# Mutating a helical minibinder against YbeY

The target is the rRNA maturation RNase YbeY from Hyphomicrobiales.

Target sequence: MIEIDLSRLSTLWPSHTELSAFCNMLLTPISTSLIYYYPNWETIQSELSLVFTDNEHITKLNSNWRGVDKATNVLSFPAYDLKIGEAPSPILGDIIFAFETIKEQAITQHKPFEHHLSHLFIHGFLHLLGFDHETEEQSDKMEPLECEILAKLHIPNPYILPENA

The starting design is an 86-residue minibinder: MSMTPEAFAVRARIILRRRLRRLRRNGSTGGGALERALNSDDPEKKAKARSVAEFLLKQKGFTDRQVRALLEGDREVLKELWEELQ

Modelled complex:
Amino acid sequence: MIEIDLSRLSTLWPSHTELSAFCNMLLTPISTSLIYYYPNWETIQSELSLVFTDNEHITKLNSNWRGVDKATNVLSFPAYDLKIGEAPSPILGDIIFAFETIKEQAITQHKPFEHHLSHLFIHGFLHLLGFDHETEEQSDKMEPLECEILAKLHIPNPYILPENA
Amino acid sequence: MSMTPEAFAVRARIILRRRLRRLRRNGSTGGGALERALNSDDPEKKAKARSVAEFLLKQKGFTDRQVRALLEGDREVLKELWEELQ
Repeated sequence: MIEIDLSRLSTLWPSHTELSAFCNMLLTPISTSLIYYYPNWETIQSELSLVFTDNEHITKLNSNWRGVDKATNVLSFPAYDLKIGEAPSPILGDIIFAFETIKEQAITQHKPFEHHLSHLFIHGFLHLLGFDHETEEQSDKMEPLECEILAKLHIPNPYILPENA
Repeated sequence: MSMTPEAFAVRARIILRRRLRRLRRNGSTGGGALERALNSDDPEKKAKARSVAEFLLKQKGFTDRQVRALLEGDREVLKELWEELQ
């Protein structure tokens, strides 16, 4: 059981109740697809912290954490330095979302906001489990899993490059 | 925040157990990048990680005093906070 602890710091986002329902809905296809790497996923008990904020707050975090004085769409802070397959108990970590950057990216990429947010949630969640995309070998594990989860949500593959627009 | 006092107490105990365990082992074991930065020998890196950790802990509903105890407390301070939250 993954328990979500959600903080909404900006009124740009839907209500706390709506965000919680959305995020909990995403946990089902994530859990189903993770059984390959985690055969006993149903027995895992952990906490996931989510912060839904804005460009102003995430810029401060990004400056302090990465030394980059600009907004980004998502920051994640794993509680443990996990390898894929290790149980993520008792705490997964924190994922921080910035509304304006996510909205701008969704518009630029010609996709619904909800589809882009779903991908970023899944992406951040897999990072907390130790998945990565810094090398081709790492991407060969993470990207297909993301696409599998998104397909269960009827969301198109985000890694297919659009033709000349 | 929508956290009940009981839910807060449970989460604080989990965080405290992690902190106390690390103190016994004389360092961080298996912790994430933020936790490693909090224990860095580089004062600037440590201070910046502290700012991030304070932000994240406050979003979990901890008071300023509790945040200071969690980040700065020695074994005795952390044990006192643990007992307070029972």

Its helix 1 lies against the target's D5, E47, P90 and I91, and the following loop pairs with the backbone of target A79 and D81. Helix 2 rests on target W65 and F77, while helix 3 crosses a largely hydrophobic surface including L9, V51, L61 and I96.

All structures and binding effects here come from computation, not measurement. Each variant is compared with the template, the best design so far, and mutations always refer to the binder.

## Helix 3 and the target's sheet

M1I+A37V+L56I is predicted to bind much worse, with no reliable placement on the target. In the template, M1 touches target S7, A37 lies on W65, and L56 sits among F77, D94 and I96. The new side chains all branch close to the backbone, which may fit poorly in packed helices, but their effects cannot be separated.

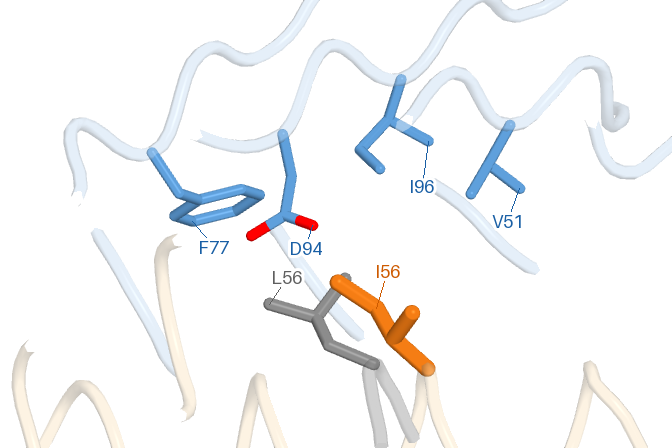
L56I beside target V51, F77, D94 and I96, with the old side chain gray, the new one orange and target residues blue. The close-ups each come from a single predicted structure, whose polar contacts are dashed; the text goes by what most predictions agree on, which may be fewer bonds.

K48R+Q59A is expected to enhance affinity and becomes the template. R48 touches target N64 as the lysine did. A59 keeps the backbone hydrogen bond to target S7 and the packing on L9 and V51, so glutamine's amide seems dispensable. Binder V52 gains target W65 and binder K60 gains a hydrogen bond to the D5 backbone, although the G30 bond to target D81 is lost.

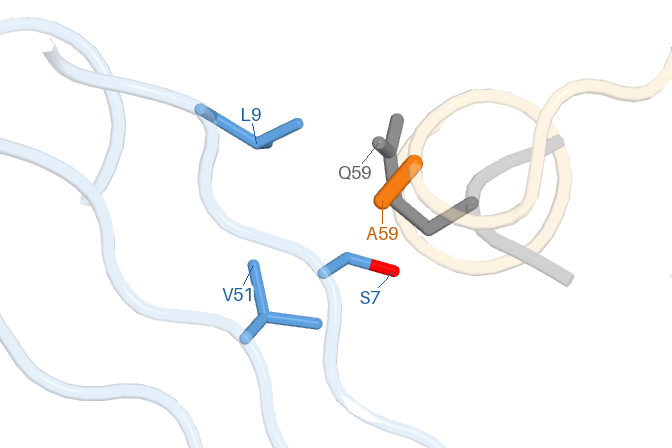
Q59A with target S7, L9 and V51.

## Helix 1 and the following loop

R18Y+G31Y+S51P is predicted to be beneficial, and all three mutations are carried forward. R18 had been pairing with target E47 and packing on I91, whereas Y18 finds no stable partner. Y31 packs on target Y80 and P51 on N64, both only grazed before. As the binder shifts, its R13 forms salt bridges with target E3 and E47. The added packing and new charge pairs may outweigh the losses.

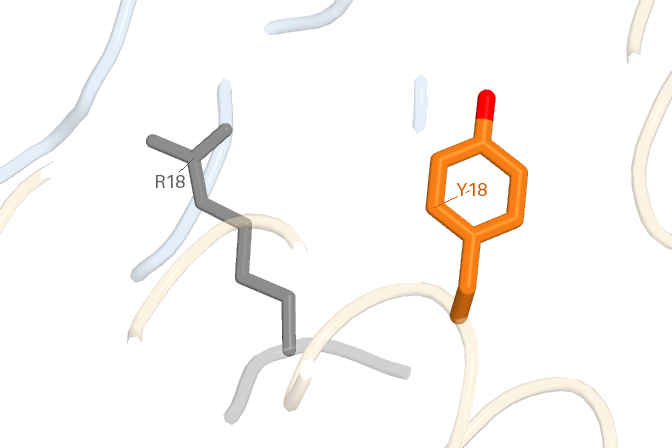
R18Y, with the old binder overlaid on the new pose and no target residue near enough to draw.

V10R+R17D is predicted to be neutral, so the template stays. R10 trades valine's packing on target D5 for salt bridges to E3 and E47, but binder R13 loses those same partners. D17 gives up arginine's contacts with target I91 and D94. One arginine appears simply to replace another at the acidic patch.

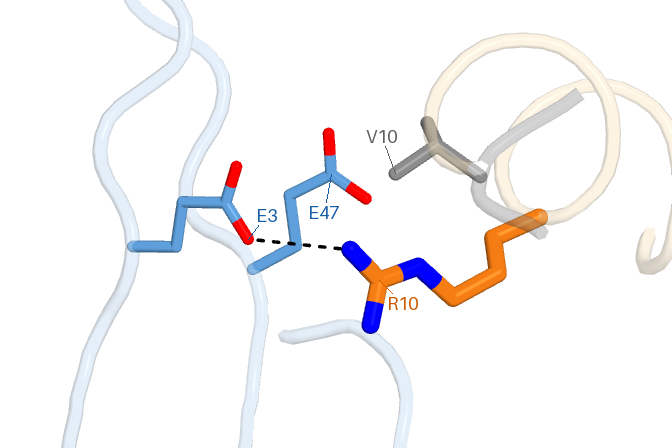
V10R near target E3 and E47, with the old binder overlaid on the new pose.

## Helices 2 and 3 around W65, F77 and the sheet

L34I+A37K+K60E is expected to reduce affinity sharply and yields no dependable complex. Template L34 packs on target W65 and F77, A37 on W65, and K60 bonds to D5, S7 and S49. Glutamate would bring negative charge toward the target's aspartates, while lysine may crowd the tryptophan.

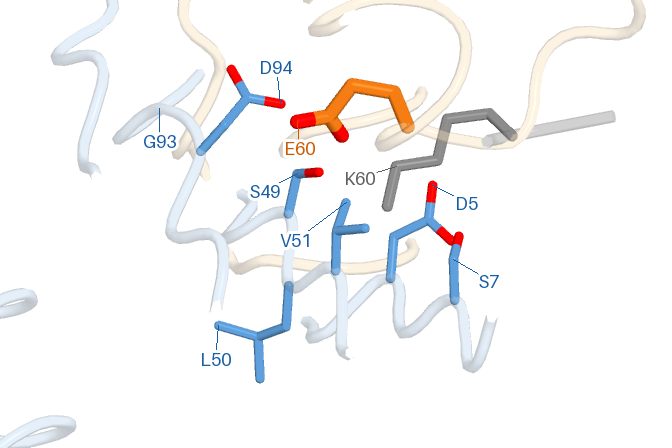
K60E overlaid on the earlier pose, near target D5, S7, S49 and D94.

L34W+A37I+K60Q is likewise predicted to be strongly deleterious, and its binding mode is uncertain. Glutamine can hydrogen-bond but cannot replace the salt bridge from K60 to target D5. The larger residues at 34 and 37 may also overfill the space beside target W65.

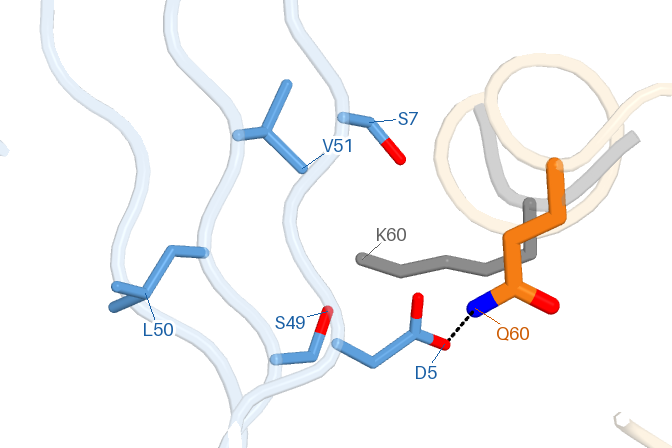
K60Q with target D5, S7, S49 and V51.

For R17N+L34I+P51Q, the prediction is much worse binding. I34 still packs on target W65 and F77, and Q51 adds a hydrogen bond to N64. However, N17 loses target I91 and D94, and the shifted pose separates binder R13 from E3 and E47. The lost charge pairs may matter more than the new contacts.

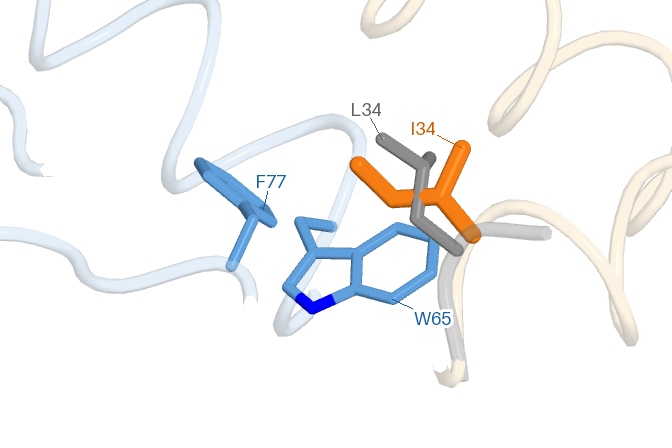
L34I against target W65 and F77.

L56W+A59Q is expected to reduce affinity greatly, leaving no trustworthy pose. Template L56 packs on target D94 and I96, and A59 on L9 and V51. The starting design accommodates glutamine at 59, so the bulky tryptophan is the likelier cause.

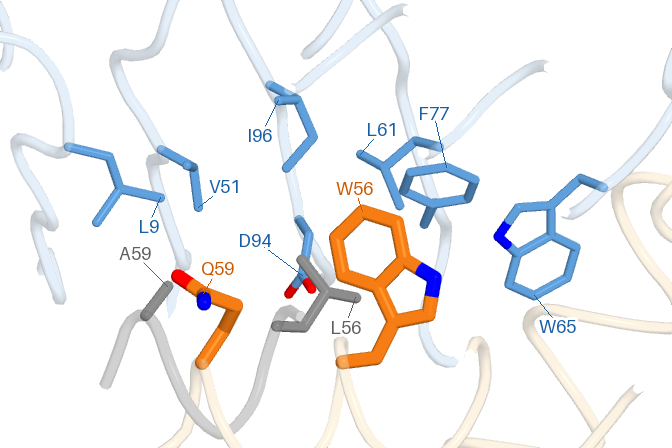
L56W and A59Q with target L9, V51, F77, D94 and I96.

L34V+R48F+K60R is predicted to bind far worse. V34 retains target W65 and F77, and F48, like R48, only brushes N64. R60 pairs with target D94 in place of lysine's bonds to D5, S7 and S49. The binder moves, and its R13 leaves target E3 and E47. Keeping a positive charge at 60 is not enough to preserve the template's polar network here.

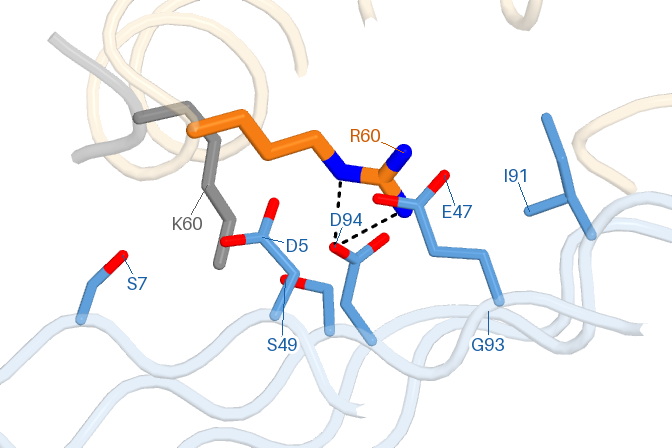
K60R among target D5, S7, S49 and D94.

With L34V+L56H, affinity is expected to fall steeply, and no convincing complex emerges. Valine shortens the side chain facing target W65 and F77, though the previous variant still makes those contacts. That points tentatively to histidine, a polar ring replacing the leucine against target I96.

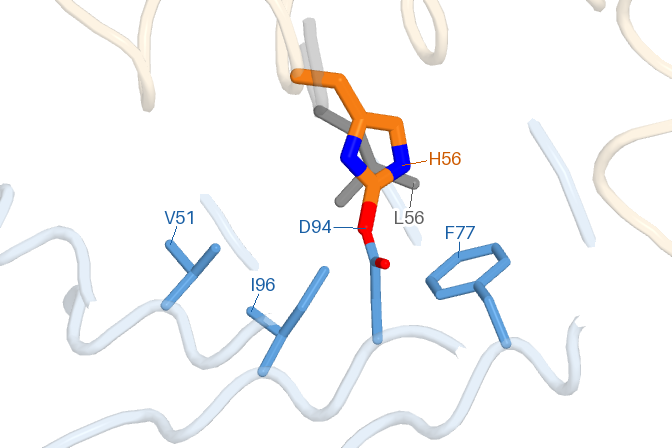
L56H with target V51, F77, D94 and I96.

## The binder's N-terminus and the acidic patch

M3R+R11H+K46R is predicted to be strongly beneficial and becomes the template. None of these positions had a persistent target contact. Now R3 forms a salt bridge with target D5 and a hydrogen bond to S7, while H11 packs on D5 and E47 and hydrogen-bonds to E47. R46 stays unengaged. In the shifted pose, binder I14 packs on target E47 and I91 and binder Y18 bonds to the A79 backbone, while R13 loses its salt bridges. R3 and H11 plausibly drive the gain by complementing the acidic surface, though neither is tested alone.

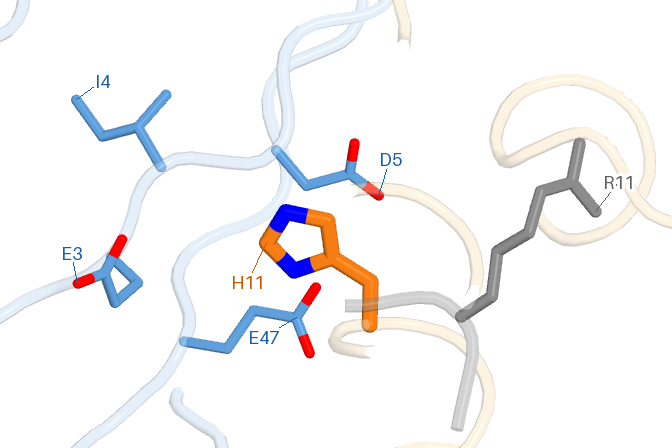
R11H with target E3, I4, D5 and E47.

## The hydrophobic center

V52M+F55N is predicted to be highly deleterious, with no well-defined docking position. Template V52 packs on target L61 and F77, and F55 covers L9, V51, H57 and L61. A small polar asparagine would probably leave that patch poorly filled, and the longer methionine may disturb it further.

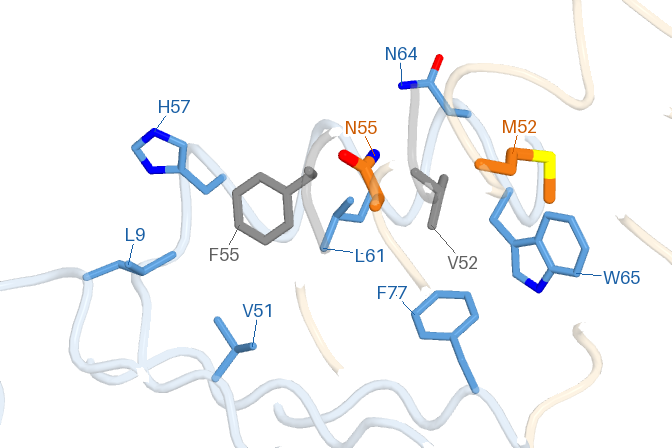
F55N and V52M overlaid on the earlier pose, with target L9, V51, H57, L61 and F77.

## Helix 1 along E3, D5 and E47

S2E+V10K+E35T is expected to reduce affinity substantially. E2 loses serine's glancing contact with target H16, and position 35 remains unengaged. K10 gains a salt bridge to target E3 where valine had no partner, but the pose shifts, pulling binder I14 off E47 and binder Y18 off A79. The new charge pair apparently does not compensate.

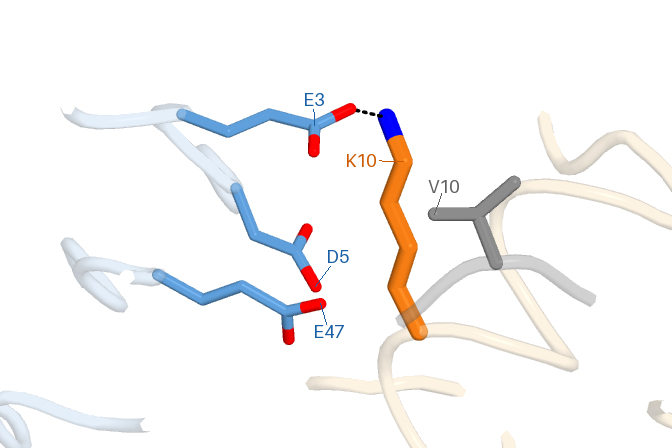
V10K near target E3, D5 and E47.

S2L+H11R+I14Q is predicted to bind considerably worse. L2 has no lasting contact. R11 pairs with target D5 but loses histidine's hold on E47, and Q14 hydrogen-bonds to E47 instead of packing on it and I91. Binder R3 loses its bond to target S7, and binder K60 moves from D94 toward D5 and S7. Close packing may suit this stretch better than extra polar groups.

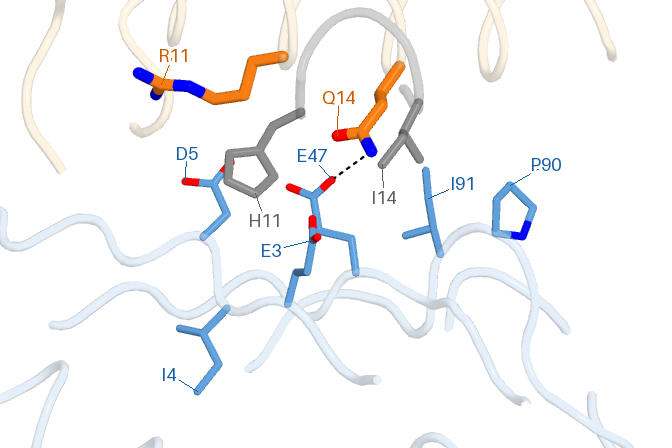
H11R and I14Q with target D5, E47, P90 and I91.

## The C-terminal end of helix 3

L56G+A59I is expected to reduce affinity severely, and the binder cannot be placed with confidence. Glycine removes the side chain lying on target F77, D94 and I96 and tends to destabilize helices. Isoleucine adds branched bulk where A59 sits against target V51 and bonds to S7 through its backbone.

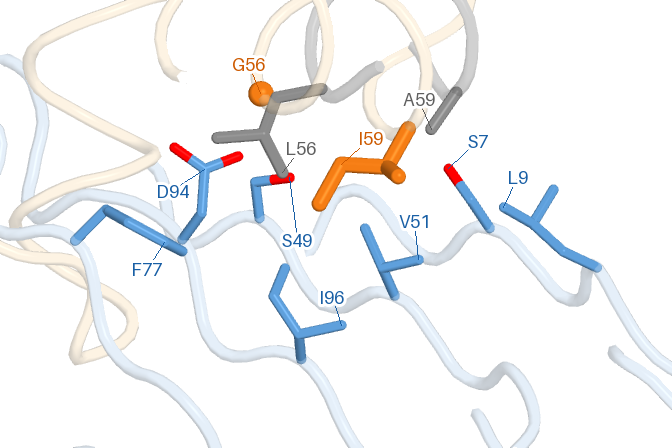
L56G and A59I overlaid on the earlier pose, with target S7, V51, F77, D94 and I96.

## What YbeY wants from a binder

The best design carries M3R+R11H+R18Y+G31Y+K46R+K48R+S51P+Q59A. It has a confidently modelled interface and is predicted to bind far better than the starting design.

Final sequence: MSRTPEAFAVHARIILRYRLRRLRRNGSTGYGALERALNSDDPEKRARARPVAEFLLKAKGFTDRQVRALLEGDREVLKELWEELQ

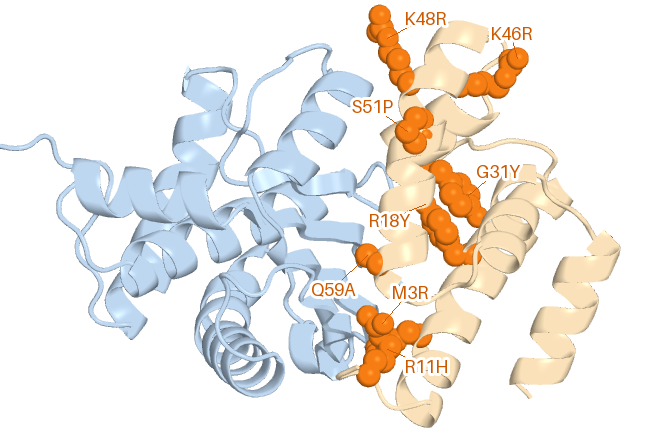
The final complex, with the target pale blue, the binder pale orange and side chains that differ from the start as orange spheres.

The predictions favor a closely fitted hydrophobic center. Binder V52, F55 and L56 cover target V51, L61, F77 and I96, while L34 and the small A33 and A37 lie on W65. Alanine suffices at 59, where the backbone bonds to target S7.

Around this center, they favor binder R3 and H11 at target D5 and E47, lysine at 60 near D94, and a nonpolar I14 against I91. Binder Y18 and Y31 pack on target Y80, beside the backbone bonds from G30 and G32 to target D81 and A79.

The changes to avoid are replacing L34, L56 or K60, enlarging A37, and making positions 14 or 55 polar, although each is seen only alongside other mutations. Extra salt bridges from position 10 bring no predicted gain in variants that lose other contacts.